# Nanobody substitutions against the ribosomal processing cysteine protease Prp

Target, Prp from Eubacteriales: MIQAIFFKNNENIIGFEIKNHGRDIVCSAVSILSLNTVNSLEAFTDAKYSVDYDTNGGFLKCIINKNSLCEKAILLLSSLELGLKGIEIEYPKDISLKYKEV

Starting nanobody, numbered sequentially rather than by an antibody scheme: QVKLEESGGGSVQAGGSLRLSCAASGHTFGLNGMGWFRQVPGKEREGVARINRAIDRTWYADSVRDRFTISQDNAKNTVYLQMNSLKLEDTAIYYCTLSVGSTRIDARVEPVWGQGTQVTVSS

This is the structural model for those sequences.
């Protein structure tokens, strides 16, 4: 089961962590959405962020520096949450969304 | 699953040129960053050049700026490093890397590495 953890600060999503493996179709959908979020932060915002991931896959973590948080970055992270919620509805045995205050 | 195949390394006299190639195979969707690190034996790996393949944005280490040029051929899923005006200190193992589309270089966050190709510059 894939676990997606969204990190929150004062009602804003400021980061995420994706870990474990699931079925190929679910893994592919989660991977492209989460990677596209990181790519979009780089391409479209000036937000400062950290990324950590395993060379073998099955782990991706991205956290925005609170001092560089901006409306564009919040929107991109909220868009990821929206997409992953859609996947969870269709594949509830393959992915679980969780939230952690930071 | 994702593999990087490097080519173009070798020996050259100082002032000469080499062109490195790196072809990515497998499913690379969302991995828009490609580039090179290099390592001299006994030293840490250092970033050399990187390109975000989706937006054609590049980065270069100060030590190679104006001498090295990174470019891409997305139809071949390949990036190139043109190395001109080579110096003795450019001697190293050059590793191709594939990552998310960040042009911010940090060796600790590169998830995919090639096997490395030796570049040797002699006087």
């Amino acid at each position: 089961m894939i676990q997606a953890i969204f990190f929150k600060n004062n009602e804003n999503i400021i980061g995420f962590e994706i870990k474990n493996h699931g079925r190929d179709i679910v893994c592919s959908a989660v991977s492209i959405l989460s990677l596209n979020t990181v790519n979009s932060l780089e391409a479209f915002t000036d937000a400062k962020y950290s990324v950590d991931y395993d060379t073998n896959g099955g782990f991706l973590k991205c956290i925005i520096n609170k001092n560089s948080l901006c409306e564009k970055a919040i929107l991109l992270l909220s868009s990821l949450e929206l997409g992953l919620k859609g996947i969870e509805i269709e594949y509830p045995k393959d992915i679980s969304l969780k939230y952690k205050e930071v | 699953q994702v593999k990087l195949e490097e080519s173009g390394g070798g020996s050259v006299q100082a002032g000469g040129s080499l062109r490195l190639s790196c072809a990515a195979s497998g499913h690379t969707f969302g991995l828009n960053g490609m580039g090179w690190f290099r390592q001299v034996p006994g030293k840490e790996r250092e970033g050399v050049a990187r390109i975000n393949r989706a937006i054609d944005r590049t980065w270069y280490a100060d030590s190679v700026r104006d001498r090295f040029t990174i470019s891409q051929d997305n139809a071949k899923n390949t990036v190139y490093l043109q190395m001109n005006s080579l110096k003795l200190e450019d001697t190293a193992i050059y590793y191709c890397t594939l990552s998310v589309g960040s042009t911010r270089i940090d060796a600790r966050v590169e998830p995919v590495w090639g096997q490395g190709t030796q570049v040797t510059v002699s006087s």

All structures and outcomes described here are model predictions, not experimental results.

## 1. I55L/R104I

The I55L/R104I mutant is predicted to associate about as readily as the starting design, which remains the incumbent. In CDR2, L55 keeps the contact with target A43. In CDR3, I104 gives up arginine's salt bridge to target E42 and hydrogen bonds to A47 and Y49. Binder N52 and S102 gain hydrogen bonds to E42, which may compensate.

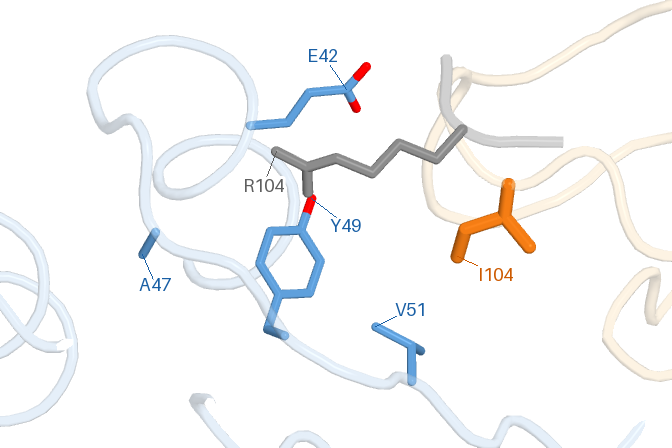
R104I beside target E42, A47, Y49 and V51, with the old side chain gray, the new one orange and target residues blue. Here and below, any dashes link polar atoms that lie close in one sampled model; only those that persist from model to model count as bonds in the text.

## 2. G101T/T103S

The G101T/T103S form is expected to grip the target more tightly and becomes the incumbent. The pose shifts. Where glycine offered only a backbone hydrogen bond to target N39, T101 packs against V38, N39 and E42 and hydrogen-bonds to Y49. Threonine's methyl and hydroxyl plausibly suit this partly polar patch, although S103, which keeps a backbone bond to E42, may also contribute.

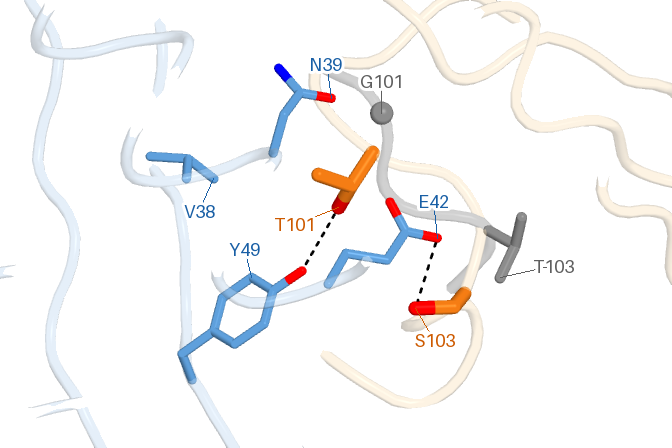
G101T/T103S beside target V38, N39, E42 and Y49.

## 3. T101Y/A107F/R108F

With T101Y/A107F/R108F, predicted binding appears diminished, and no reliable pose emerges. Tyrosine may be too large for the space T101 fills near target V38, but the phenylalanines, which replace residues that only graze the target strand, could also be responsible.

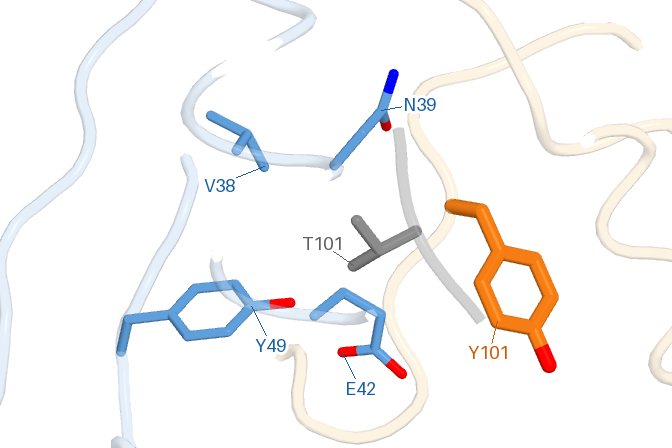
T101Y beside target V38, N39, E42 and Y49.

## 4. L31F/N32S/I55L/S103R

Relative to the incumbent, L31F/N32S/I55L/S103R probably binds worse in the model. F31 and L55 preserve contacts with target Y53 and A43. R103 reaches the target backbone at L41, T45 and A47 but forfeits the backbone bond to E42. S32 still hydrogen-bonds to target N39, yet both it and T101 stop packing there, which may outweigh the arginine's gains.

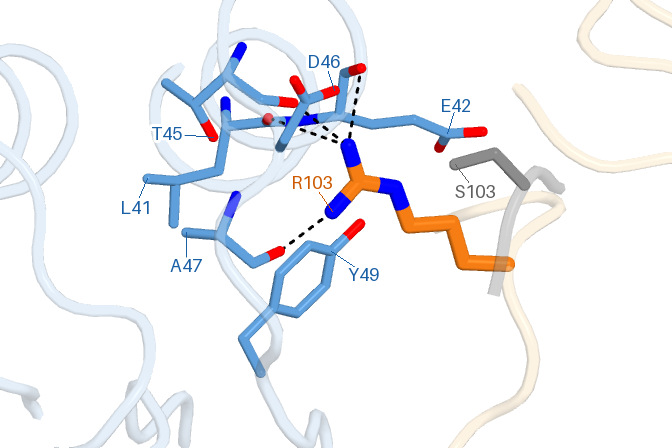
S103R beside target L41, E42, T45, D46, A47 and Y49.

## 5. R104L/V109W/E110M

The modelled interaction of R104L/V109W/E110M keeps roughly the strength of the incumbent, which is retained. L104 adds packing against target Y49 and V51, W109 trades V51 for S50, and M110 makes no lasting contact. The added hydrophobic bulk seems merely to redistribute contacts.

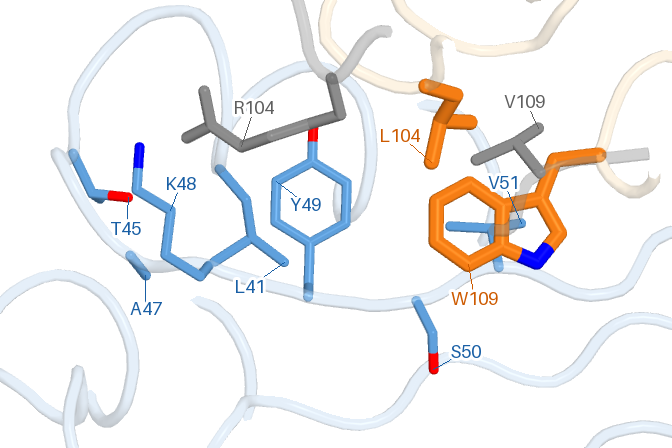
R104L/V109W beside target L41, T45 and A47 through V51.

## 6. F29L/N32G/A107P

With F29L/N32G/A107P in place, the binder is predicted to bind far more loosely and has no dependable pose. In CDR1, glycine removes the amide that hydrogen-bonds to target N39, and leucine shrinks the side chain resting on target I32. Proline may also distort CDR3. These effects cannot be separated.

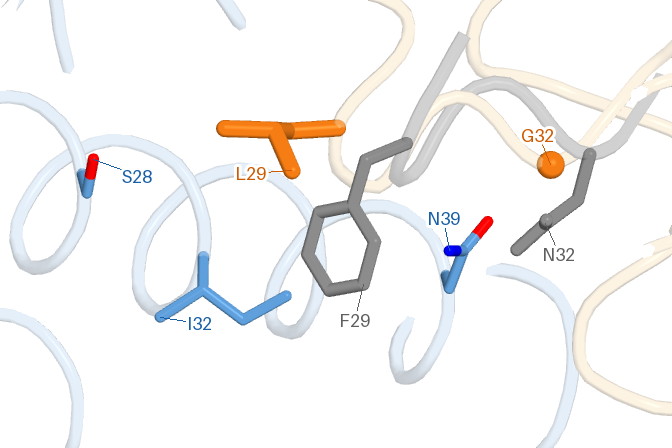
F29L/N32G beside target S28, I32 and N39.

## 7. S102N/V109S/E110V/P111A

The S102N/V109S/E110V/P111A mutant is predicted to associate more readily and becomes the incumbent. The pose shifts again. N102 abandons serine's hydrogen bonds to target E42 and joins S109 against V51, while A111 packs on Y53 and V110 brushes it. Binder R50 now forms a salt bridge with E42, and V100 reaches target L60. Removing proline may let CDR3 settle along the target strand, though no substitution is tested alone.

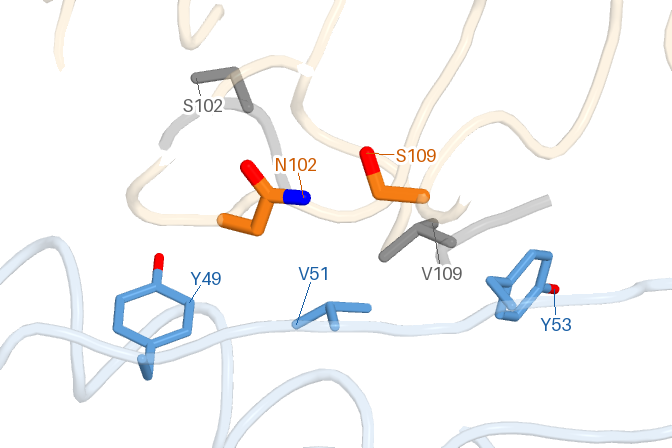
S102N/V109S beside target Y49, V51 and Y53, with the old binder laid onto the new pose.

## 8. R50F/N102F/S103N/R108K

The R50F/N102F/S103N/R108K form is expected to grip less tightly. Neither phenylalanine holds a contact, so the R50 salt bridge to target E42 and the N102 packing on V51 disappear. N103 lacks serine's hydrogen bond to the target Y49 backbone. K108 keeps a backbone bond to target Y53 but not arginine's salt bridge to D52. A new bridge from binder R57 to E42 apparently falls short of compensating.

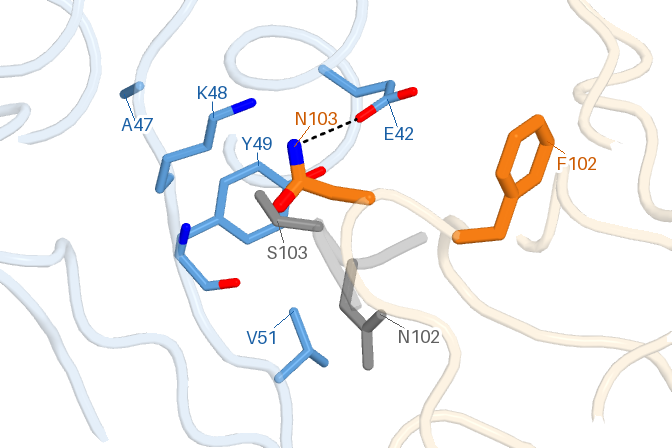
S103N/N102F beside target E42, A47, K48, Y49 and V51.

## 9. S103P/S109T

In the presence of S103P/S109T, computed binding appears weaker. Proline has neither a hydroxyl nor a backbone NH, and P103 loses both the hydrogen bond to target Y49 and the packing on K48. T109 touches target V51 as serine does, making position 103 the likelier cause.

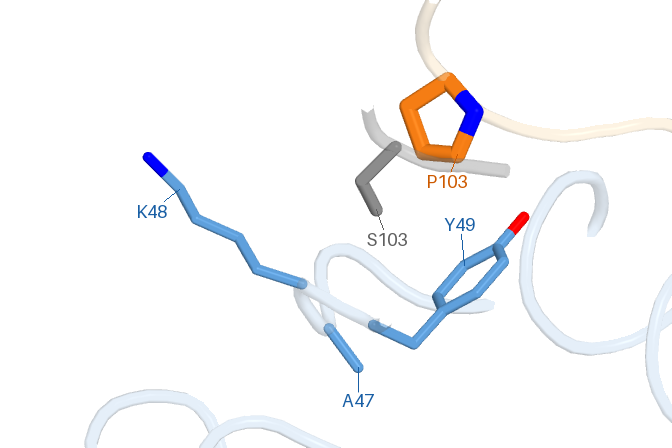
S103P beside target A47, K48 and Y49.

## 10. F29L/R53T/R57K

Relative to the incumbent, F29L/R53T/R57K probably binds better in the model, and it is carried forward. L29 packs against target I32, which phenylalanine only skims, suggesting a better aliphatic fit. Binder position 53 stays out of contact, and K57 loses arginine's hydrogen bond to the target E42 backbone. F29L also occurs in mutant 6, so that decline more likely reflects its companions.

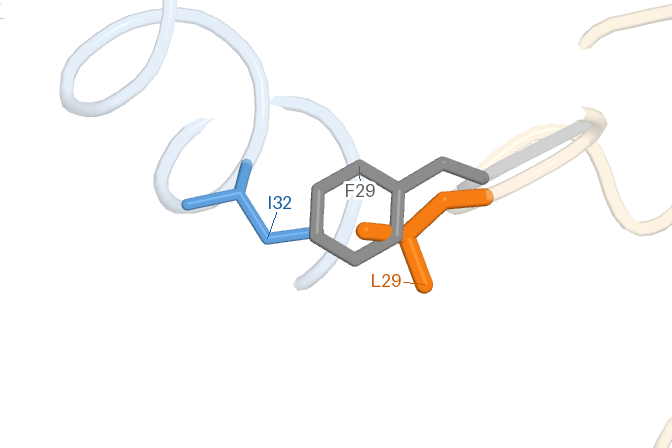
F29L beside target I32.

## 11. N102S/S103T/V110A/A111P

The modelled interaction of N102S/S103T/V110A/A111P loses strength against the incumbent. S102 turns from target S50 and V51 back to E42, and the binder's R50 salt bridge disappears. T103 still touches target Y49 but loses its backbone pairing, as does binder R108 with Y53. A110 and P111 hardly engage the target. Together these changes seem to loosen CDR3 from the strand.

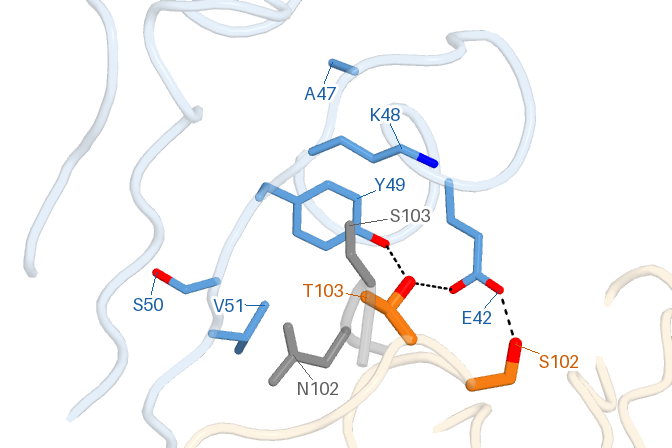
S103T/N102S beside target E42 and A47 through V51.

## 12. L29I/S109T

With L29I/S109T in place, the binder is predicted to bind more loosely. The new residues keep their respective contacts with target I32 and V51, but binder V100 loses L60 and N102 loses S50. Both substitutions add β-branching, which may nudge the loops. S109T is shared with mutant 9 and could contribute to both declines.

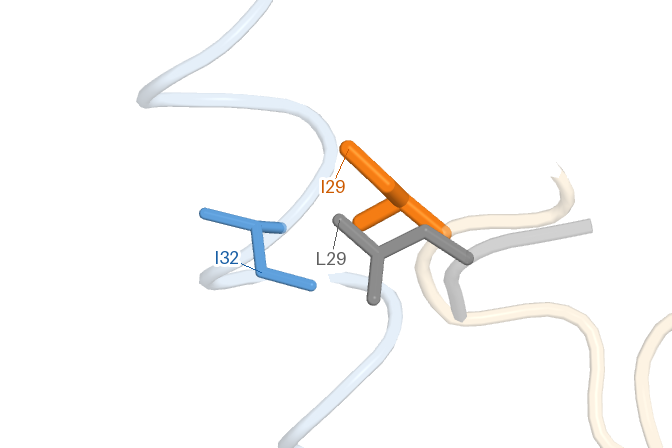
L29I beside target I32.

## 13. N52S/K57M/V100I

The N52S/K57M/V100I mutant is predicted to associate far less readily, with no trustworthy pose. V100 occupies a hydrophobic pocket formed by target L35, V38, V51, Y53 and L60, where an extra carbon may not fit. Serine may also be too short to keep N52's hydrogen bond to target E42, and methionine removes a nearby positive charge.

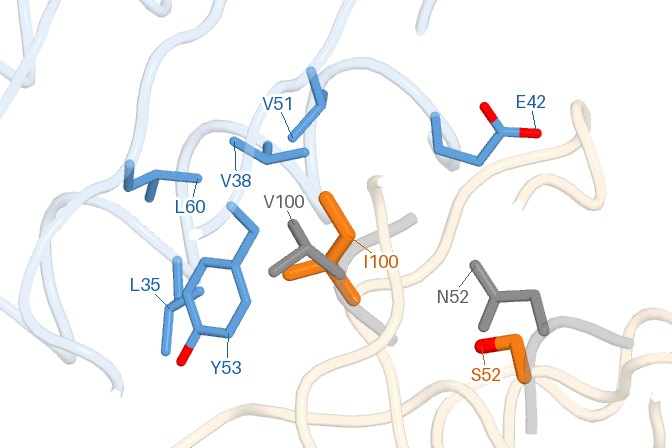
V100I/N52S beside target L35, V38, E42, V51, Y53 and L60.

## 14. V100F/S103G

The V100F/S103G form is expected to grip far less tightly and cannot be placed with confidence. Phenylalanine may overfill the same pocket, while glycine removes serine's hydroxyl beside target Y49 and adds flexibility. Both enlargements of V100 accompany large losses, although neither is isolated.

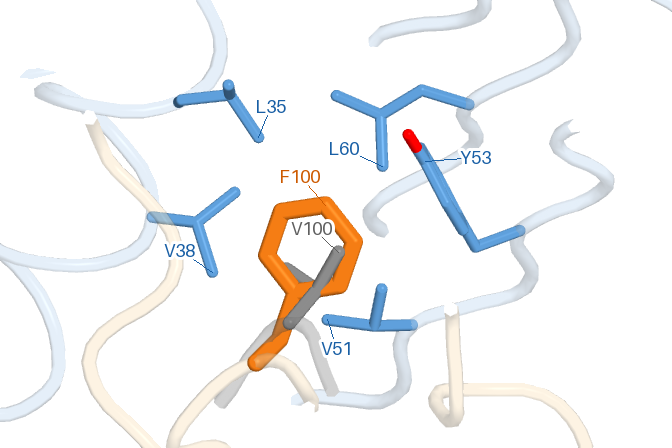
V100F beside target L35, V38, V51, Y53 and L60.

## 15. L31T/D56G

With L31T/D56G, predicted binding appears enhanced, and this mutant becomes the incumbent. The contacts do not explain the gain: T31 gives up leucine's packing on target L35, binder V100 loses L60, and position 56 has no stable contact before or after. An effect on loop conformation is possible.

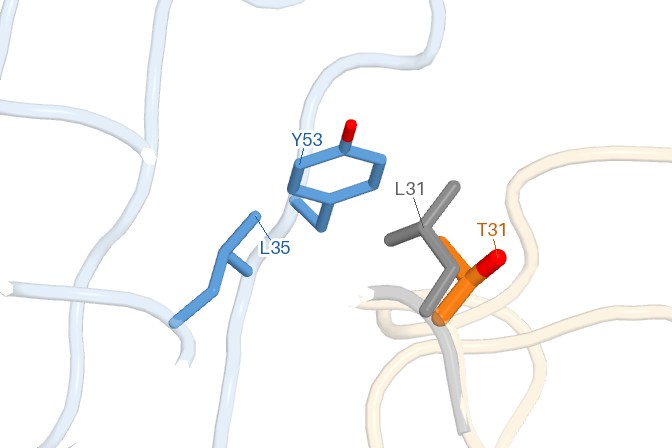
L31T beside target L35 and Y53.

## 16. L29M/I55H/S103Q/R108N

Relative to the incumbent, L29M/I55H/S103Q/R108N probably binds far worse, and the model finds no convincing pose. The substitutions alter the hydrophobic contacts with target I32 and A43, enlarge the residue paired with Y49, and remove the charge facing D52. Any of these could contribute.

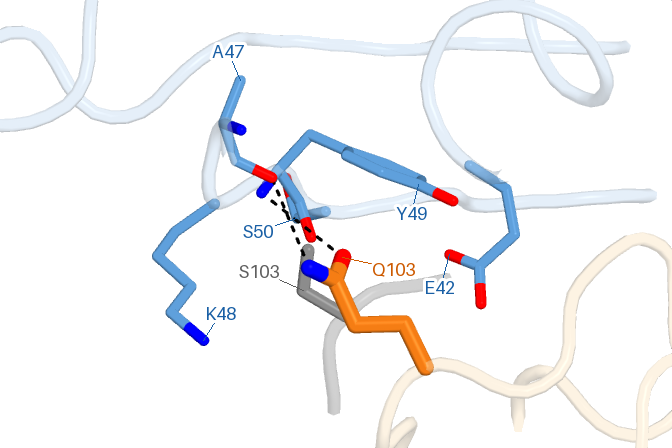
S103Q beside target E42 and A47 through S50.

## 17. K57R/N102W

The modelled interaction of K57R/N102W loses much of the incumbent's strength, and its pose is uncertain. K57 lies against target E42, and arginine is accommodated at this position in earlier incumbents. The likelier cause is therefore tryptophan, which may be too bulky where N102 meets target V51.

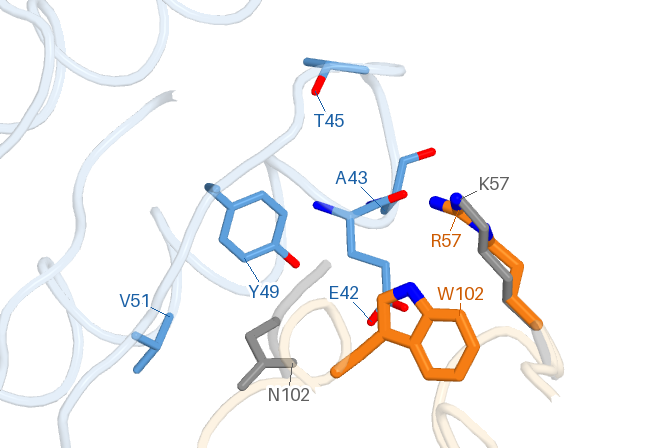
N102W/K57R beside target E42, A43, T45, Y49 and V51, with the mutant laid onto the earlier pose.

## 18. R104T/I105F/A107P

With R104T/I105F/A107P in place, the binder is predicted to bind far more loosely. Of the replaced residues, only R104 even grazes the target, at Y49, and the lost packing of binder L29 on target I32 hardly explains so large a drop. A107P also accompanies the large decline of mutant 6, suggesting that proline disturbs CDR3.

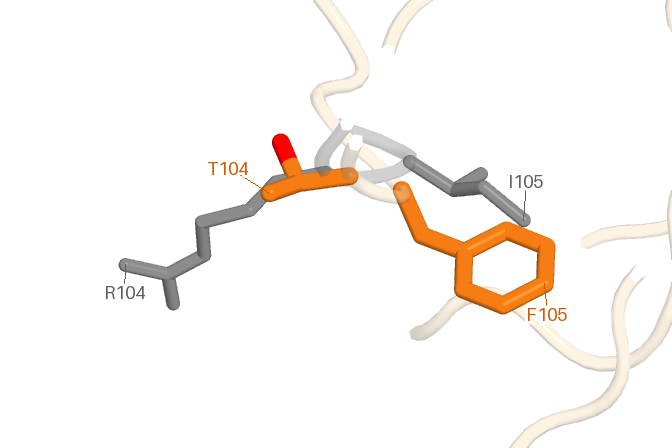
R104T/I105F, with no target residue close enough to draw.

## Final design and target preferences

The best design is mutant 15, which accumulates the substitutions of mutants 2, 7, 10 and 15. It is predicted to bind far better than the starting nanobody, with moderate confidence in the interface.

Final sequence: QVKLEESGGGSVQAGGSLRLSCAASGHTLGTNGMGWFRQVPGKEREGVARINTAIGKTWYADSVRDRFTISQDNAKNTVYLQMNSLKLEDTAIYYCTLSVTNSRIDARSVAVWGQGTQVTVSS

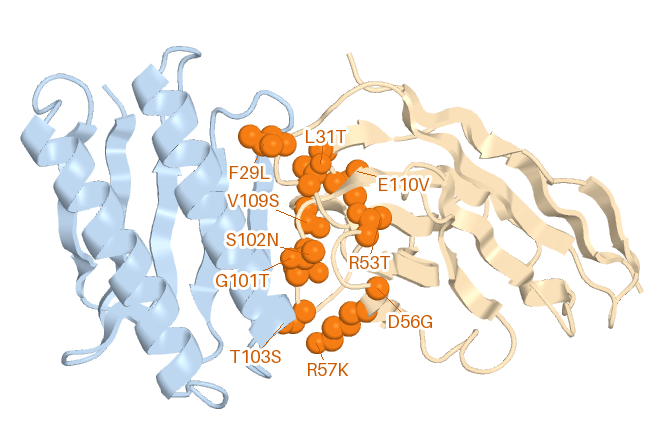
The final complex, with the target pale blue, the binder pale orange and side chains that differ from the start as orange spheres.

The predictions favor a CDR3 of mostly compact residues laid along the target strand. Valine at 100 fits among target L35, V38, V51 and Y53, and threonine at 101 hydrogen-bonds to E42 and Y49. Serine at 103 pairs with the Y49 backbone, while N102, S109 and A111 cover V51 and Y53. Arginine at 108 supplies both a charge for D52 and a backbone bond to Y53.

On the target's helical surface, the favored arrangement surrounds E42 with positive and polar partners, binder R50, N52 and K57. Binder G30 and N32 meet N39, and aliphatic L29 and I55 rest on I32 and A43.

Because substitutions are tested only in groups, the cautions are inferences. The predictions disfavor bulkier residues at binder positions 100 to 103, proline at 103, 107 or 111, threonine at 109, and loss of the charges facing target E42 and D52.